Interviewer: A lone phenylalanine sits in a loop at this site, beside helices rich in acidic residues. The target is ribosome-binding factor A from a Rhodothermaceae bacterium: MSVRTQRVAKLMHREIAGILAREFPDKSMVTVIGARVTRDLSIAYVDVSILVDSTEERQDIFDTLVEHSAAIRKLLAQRIRHQMRAVPSIRFSLDNSQETGRKIDLLLDRIKEQKNNK

The starting minibinder has 67 residues: HFSLFFFFLRRLFELRLRRIKREKGDKGKLTEKTIERLLKELERVYEKGGREASLRYKERILKEVSQ

The two are predicted to dock like this:
């Protein structure tokens, strides 16, 4: 990854995180985990984590975020118009690492239980 | 005509109301009609008082319906 694409990815991460923090009513609900950009700077891939108790609510909030990605891009353009002539399209991905960690913990608990029974 | 903030606020409020409705079941007073009326009132509060008023309204109602 080039120095330019690394610099743009960091800019995307920072600015999109700021937009989401301002526009979501709960500041901690949505966290930008990472951002990367295509070499031609046309697309920004943005990974988010959504901190809610329910998988159904997490997916619903994510779908709402995706539905409004064009509006988020407009806000991004307003913030960075001095730094970039063209603003990347935003593609969001939902990070489920918290759910994966719970599955691993449950598996480890089952292995521990089986070991005790042998 | 409505800001991105309001769309996220409205959706979050709706999700929380429906969670409470599900948890209280038939014993609660929180019906689908009541949820729709609360969402419409949130819109009016936002139009008159902006972000701050709408956040206070949401928190007040969620407290009341959770009791």
């Amino acid at each position: 990854m080039s120095v330019r694409t690394q610099r743009v990815a960091k800019l995307m991460h920072r600015e999109i995180a700021g937009i989401l923090a301002r526009e979501f009513p709960d500041k901690s609900m949505v966290t930008v985990i990472g951002a990367r950009v295509t070499r031609d700077l046309s697309i920004a891939y943005v990974d988010v984590s959504i901190l809610v108790d329910s998988t159904e609510e997490r997916q619903d909030i994510f779908d709402t975020l995706v539905e409004h990605s064009a509006a988020i891009r407009k806000l991004l353009a307003q913030r960075i118009r001095h730094q970039m002539r063209a603003v990347p399209s935003i593609r969001f991905s939902l990070d489920n690492s918290q759910e994966t960690g719970r599955k691993i913990d449950l598996l480890l608990d089952r292995i521990k239980e089986q070991k005790n029974n042998k | 005509h409505f800001s991105l903030f309001f769309f996220f606020l409205r959706r979050l409020f709706e999700l929380r109301l429906r969670r409470i409705k599900r948890e209280k079941g038939d014993k609660g007073k929180l019906t689908e009609k009541t949820i729709e009326r609360l969402l419409k009132e949130l819109e009016r509060v936002y139009e008159k008082g902006g972000r701050e008023a709408s956040l206070r309204y949401k928190e007040r109602i969620l407290k009341e319906v959770s009791q």

How do the two meet?

Designer: Mostly through the binder's first helix, with some contact from its third. Every structure and binding effect here is computed rather than measured. Each mutant is built on and compared with the best design so far, the reference.

Interviewer: Binder Leu15, in the first helix, rests against target Asp60. What does L15K do?

Designer: It is predicted to bind far more tightly and becomes the reference. Lys15 keeps that contact and forms a salt bridge with target Glu67. A positive charge probably suits this acidic patch better than a hydrocarbon.

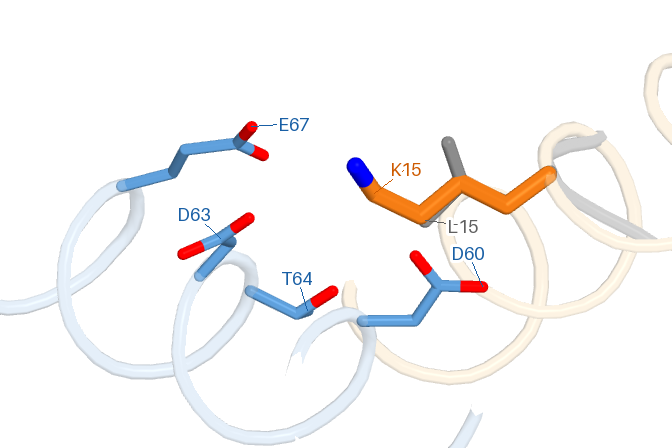
L15K near target Asp60 and Glu67, with the old side chain overlaid in gray, the new one in orange and target residues in blue. Each close-up shows one of several predicted models, with close polar atoms joined by dashes; the text counts only contacts that most of the models share.

Interviewer: Lys58, in the binder's third helix, has no lasting target contact. What about K58R?

Designer: It is expected to help, and it is kept. Arg58 pairs with target Asp26, perhaps because its broad charged tip reaches the loop more easily. Binder Arg16 also pairs with target Glu57, while binder Lys15 loses its salt bridge.

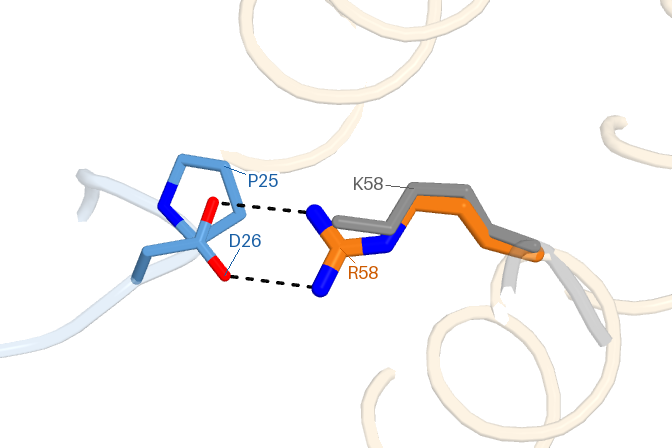
K58R beside target Pro25 and Asp26.

Interviewer: Binder Arg19 lies against target Glu56 and forms a salt bridge with Asp60. How does R19A fare?

Designer: It is predicted to destabilize the complex, so arginine stays. Alanine only grazes target Glu56, and binder Arg16 loses its salt bridge too. Charge pairing seems to secure this end of the helix.

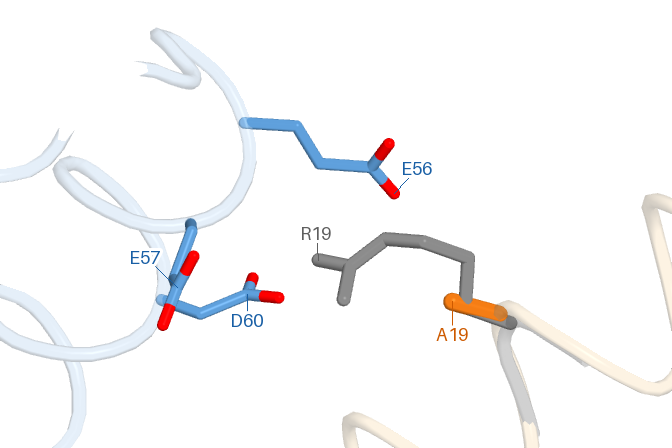
R19A with target Glu56, Glu57 and Asp60.

Interviewer: Take S3A, L4S, R11I and L12K together. What do the old residues touch?

Designer: Binder Ser3 brushes target Glu23, and binder Leu4 sits against target Glu23, His68, Ile72 and Leu75. Binder Arg11 touches target Thr64 and pairs with Glu67, while binder Leu12 meets target Phe24, Ile61 and Thr64. The set is expected to hurt badly and is dropped. No reliable bound arrangement emerges. Making two packing leucines polar may be responsible, but the effects cannot be separated.

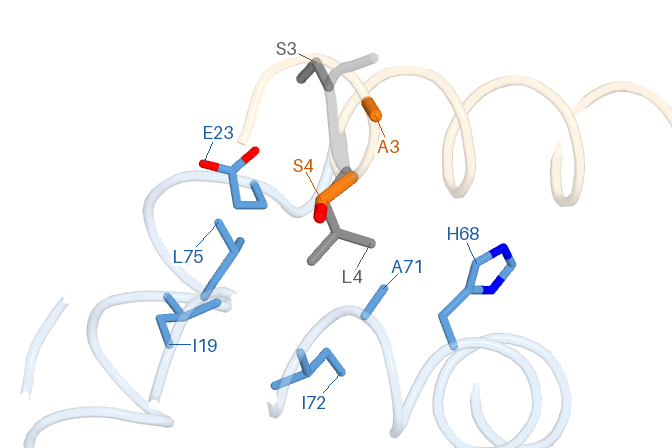
L4S and S3A overlaid on the earlier pose, near target Glu23, His68, Ile72 and Leu75.

Interviewer: And F8Y, K15H, R19K and R51F?

Designer: Binder Phe8 nestles among target Leu20, Glu23, Phe24, Pro25, Thr64, Leu65, His68 and Ile72. Binder Lys15 and Arg19 meet target Asp60, while binder Arg51 pairs with target Glu23 and hydrogen-bonds to the backbone of target Arg22. This mutant is predicted to bind far more weakly and is set aside. Its placement is uncertain, so a buried hydroxyl and lost positive charges are only possible causes.

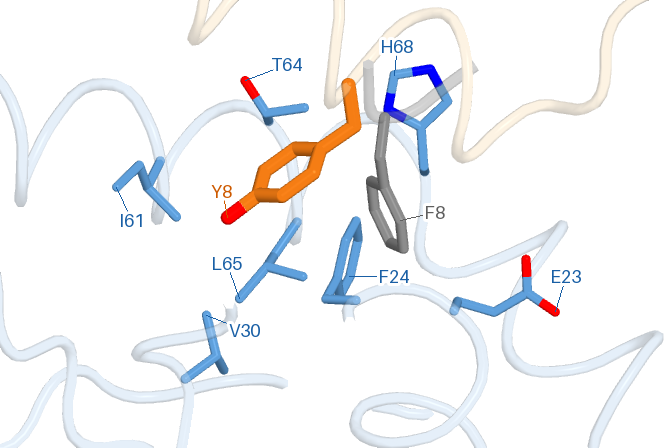
F8Y among target Phe24, Thr64, Leu65 and His68.

Interviewer: What about F7R, L38H, K40R and E47R? Binder Phe7 skims target His68, and the other three, in the second helix, have no persistent target contact.

Designer: Together they are predicted to stabilize the complex, and all four enter the reference. Arg7 settles against target His68, while the others still make no regular contact. A more positive binder may suit this acidic site, but no single replacement can take the credit.

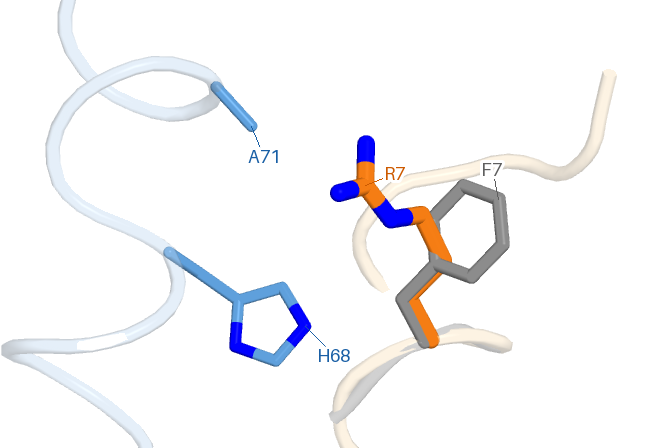
F7R near target His68 and Ala71.

Interviewer: Binder Phe5 touches target Glu23 and Pro25, with a backbone hydrogen bond to Glu23. What does F5Y do?

Designer: Predicted binding is essentially unchanged, and phenylalanine stays. Tyrosine keeps those contacts and adds target Phe24. The shared ring probably does the work.

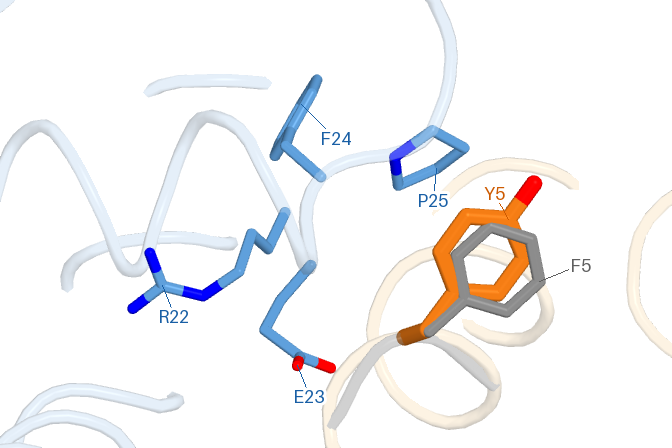
F5Y with target Glu23, Phe24 and Pro25.

Interviewer: Consider L9M, K15V, K21R and R58M. Binder Leu9, Lys15 and Arg58 meet target Pro25, Asp60 and Asp26 respectively, while binder Lys21 has no regular partner.

Designer: The combination is predicted to destabilize the complex severely and is discarded. Met9 still touches target Pro25, and Val15 meets target Glu57 and Asp60, but Met58 cannot form the salt bridge. Binder Leu4 and Phe8 also lose some packing. Removing two positive charges plausibly contributes, even though new salt bridges appear elsewhere.

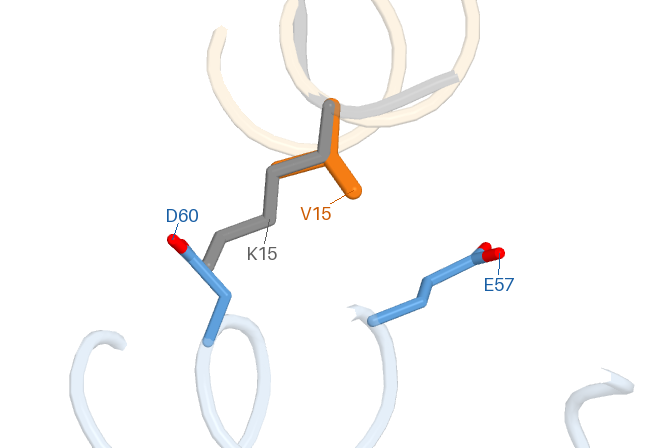
K15V near target Glu57 and Asp60, with the old binder overlaid on the new pose.

Interviewer: What of L4A, R7M, R19P and R51Q? The old residues' target partners include Ile72, His68, Asp60 and Glu23, in that order.

Designer: These are expected to hurt greatly, so the reference stands. There is no trustworthy model of the complex. Lost packing, lost salt bridges and a proline within a helix could each contribute.

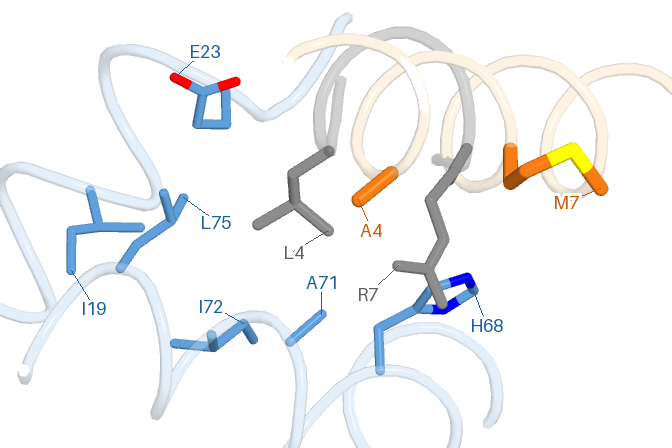
L4A and R7M overlaid on the earlier pose, near target Glu23, His68 and Ile72.

Interviewer: Back to binder Phe5, against target Glu23 and Pro25. How about F5V?

Designer: That mutant is predicted to bind more weakly and is not kept. Valine touches both residues but loses the backbone hydrogen bond, and binder Arg51 loses its salt bridge. Since tyrosine is tolerated, an aromatic ring may help seat this region.

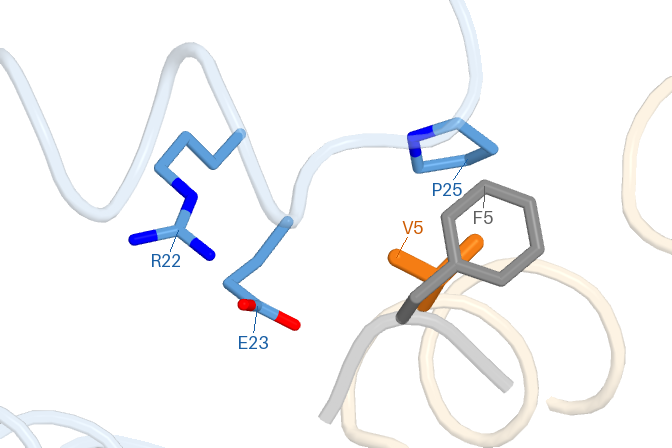
F5V beside target Arg22, Glu23 and Pro25.

Interviewer: Suppose F8L, K15R, R16Q and R19K come together. Binder Phe8 fills its pocket, and the other three meet target Asp60, Glu57 and Glu56.

Designer: They are predicted to destabilize the complex greatly, and none is retained. Leu8 reaches only target Phe24, Pro25 and His68. Gln16 and Lys19 lack the former salt bridges, although Arg15 forms its own with target Asp60 and Glu67. An underfilled pocket and the lost pairs probably outweigh that gain.

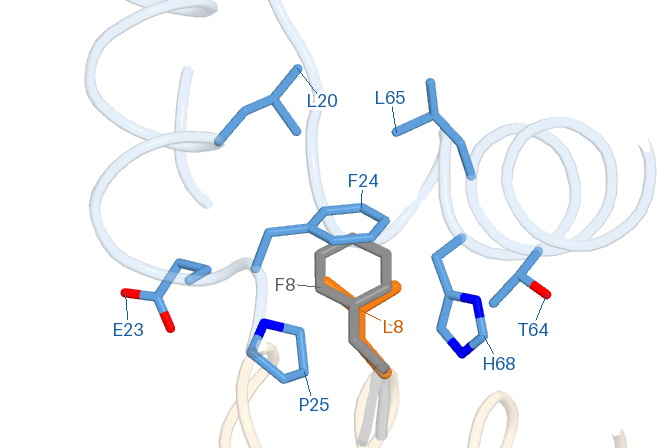
F8L among target Leu20, Phe24, Pro25, Leu65 and His68.

Interviewer: And F8N, L9Y, R51Y and L55V? Binder Phe8 occupies the pocket, Leu9 rests on target Pro25, binder Arg51 pairs with target Glu23, and binder Leu55 just reaches the same proline.

Designer: This mutant is predicted to bind much more weakly, leaving the reference in place. No dependable pose is available to explain why. A small polar residue in a largely hydrophobic pocket is one suspect, and the missing arginine is another.

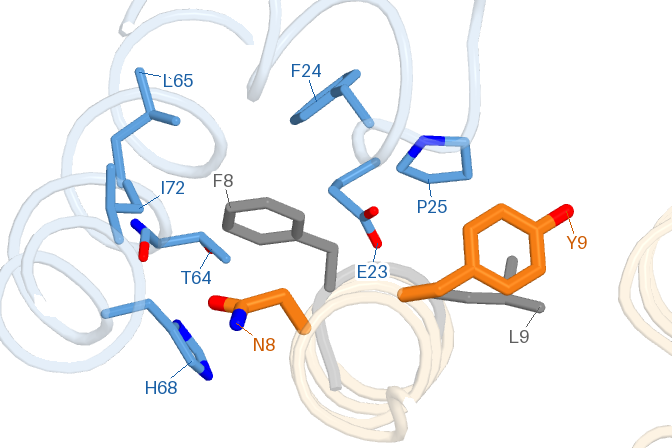
F8N and L9Y overlaid on the earlier pose, near target Phe24, Pro25 and Leu65.

Interviewer: Binder Lys15 lies against target Asp60. What does K15R do alone?

Designer: It is expected to make little difference, so lysine stays. Arginine forms salt bridges with target Asp60 and Glu67 and a hydrogen bond to Thr64, while binder Glu23 comes near the like-charged target Glu56. Positive charge here may matter more than any particular pairing.

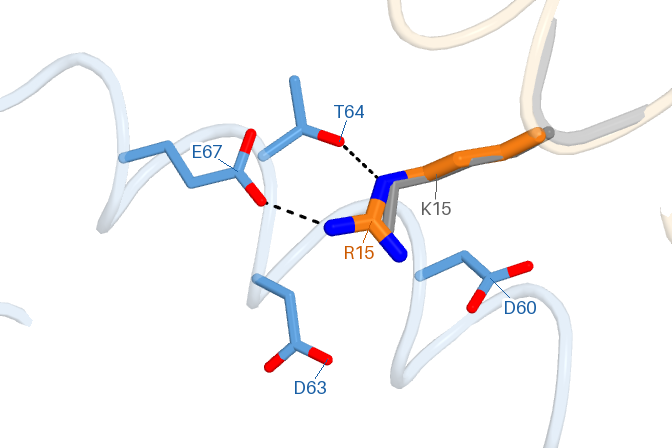
K15R with target Asp60, Thr64 and Glu67.

Interviewer: Binder Leu4 contacts target Glu23, His68, Ile72 and Leu75. What happens with L4G?

Designer: By itself it is predicted to destabilize the complex sharply, and leucine is retained. Glycine offers only a backbone hydrogen bond to target Glu23, and binder Phe8 loses target Leu20 and Leu65. The leucine likely anchors this end, and glycine may also loosen the helix.

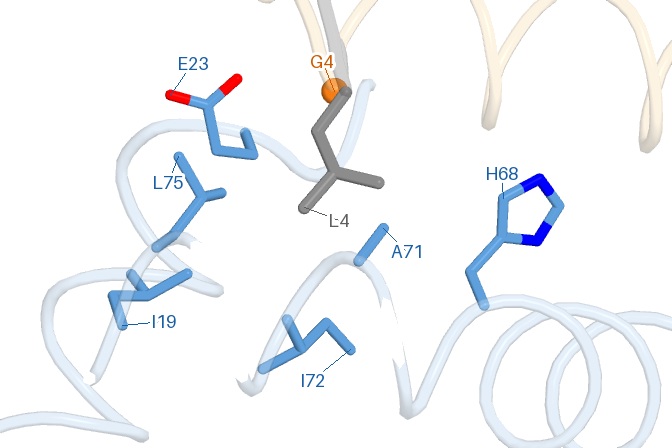
L4G near target Glu23, His68, Ile72 and Leu75.

Interviewer: Binder Arg7 leans on target His68. How does R7Q compare?

Designer: The prediction is about level, and the reference holds. Glutamine touches the same histidine, suggesting that a charge at this position is dispensable.

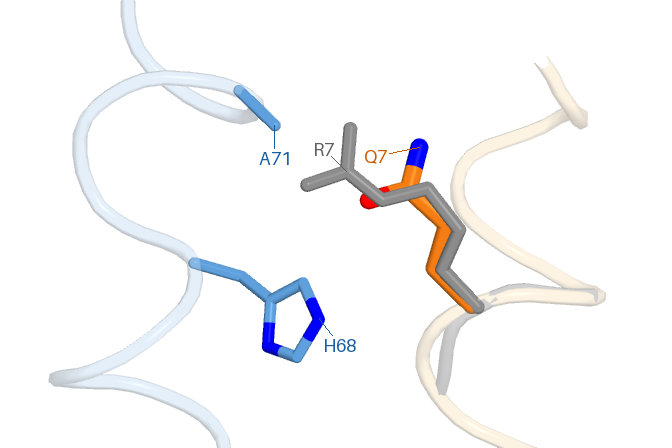
R7Q beside target His68 and Ala71.

Interviewer: What about L9I, where the binder's leucine rests on target Pro25?

Designer: No real change in binding is expected, so leucine remains. Isoleucine covers the same proline, which apparently accepts either shape.

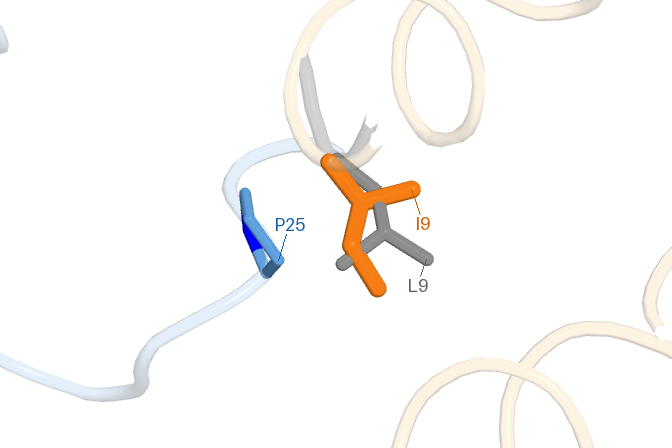
L9I next to target Pro25.

Interviewer: The binder's own Arg22 has no lasting target contact. What does R22M do?

Designer: It is predicted to be neutral and is not adopted. Methionine finds no partner either, so this position probably lies outside the interface.

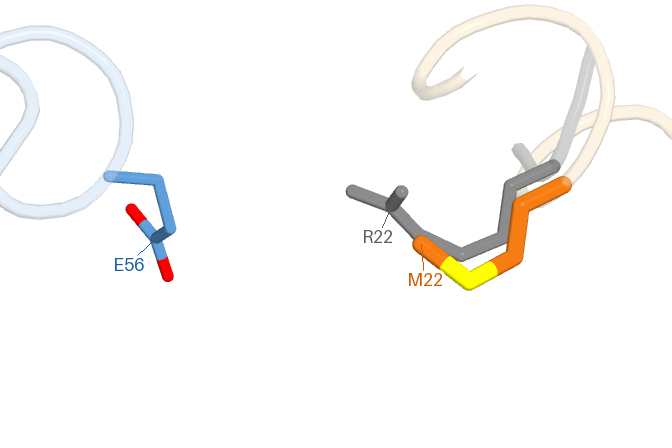
R22M with target Glu56.

Interviewer: Binder Leu12 sits against target Phe24, Ile61 and Thr64. What about L12R?

Designer: It is expected to hurt severely, and leucine stays. Arginine still touches target Phe24 and Ile61 and even pairs with Asp26 and Glu57, but loses Thr64. Those salt bridges probably cannot repay the cost of putting a charge on a hydrophobic patch.

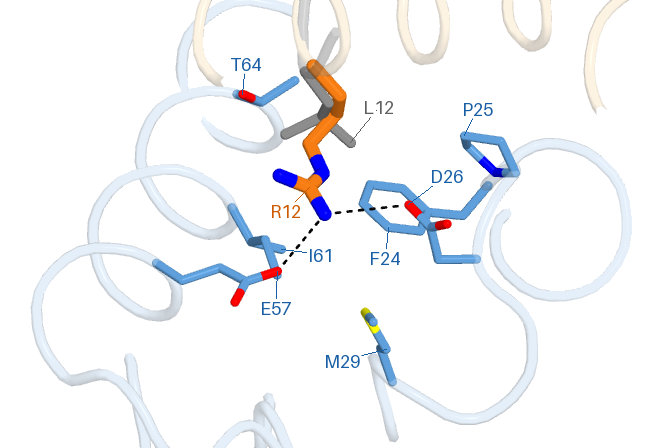
L12R among target Phe24, Asp26, Glu57, Ile61 and Thr64.

Interviewer: Which design comes out best overall?

Designer: The one carrying L15K, K58R, F7R, L38H, K40R and E47R. It is predicted to bind far more tightly than the start, with a confidently modelled interface. Its sequence is: HFSLFFRFLRRLFEKRLRRIKREKGDKGKLTEKTIERHLRELERVYRKGGREASLRYRERILKEVSQ

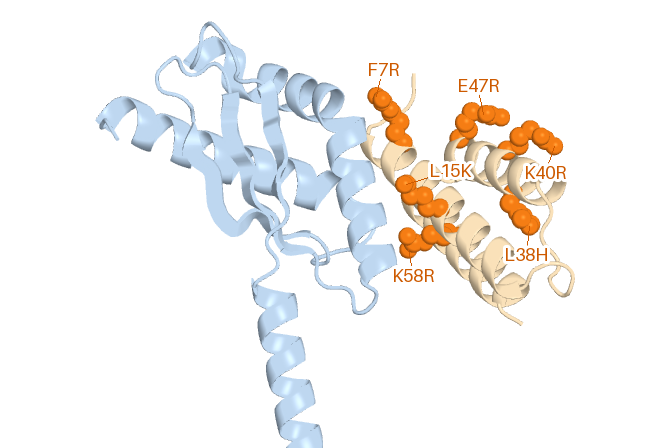
The final complex, with the target in pale blue, the binder in pale orange and side chains that differ from the start as orange spheres.

Interviewer: What does this target want from a binder?

Designer: The predictions favor a hydrophobic core with a positive rim. Binder Leu4 covers target Ile72 and Leu75, and binder Leu12 covers target Phe24 and Ile61. Binder Phe8 fills the pocket between them, though its replacements all come in combinations. An aromatic ring is favored at binder position 5, while positions 7, 9 and 22 allow some variation.

Around that core, they favor lysine or arginine at binder position 15 and arginine at 19, facing target Asp60, and arginine at 58, facing target Asp26. Binder Arg11, Arg16 and Arg51 add modelled salt bridges whose individual worth is unknown. The predictions argue against stripping the side chain from position 4 or 19, and against charging position 12, even when that creates new salt bridges.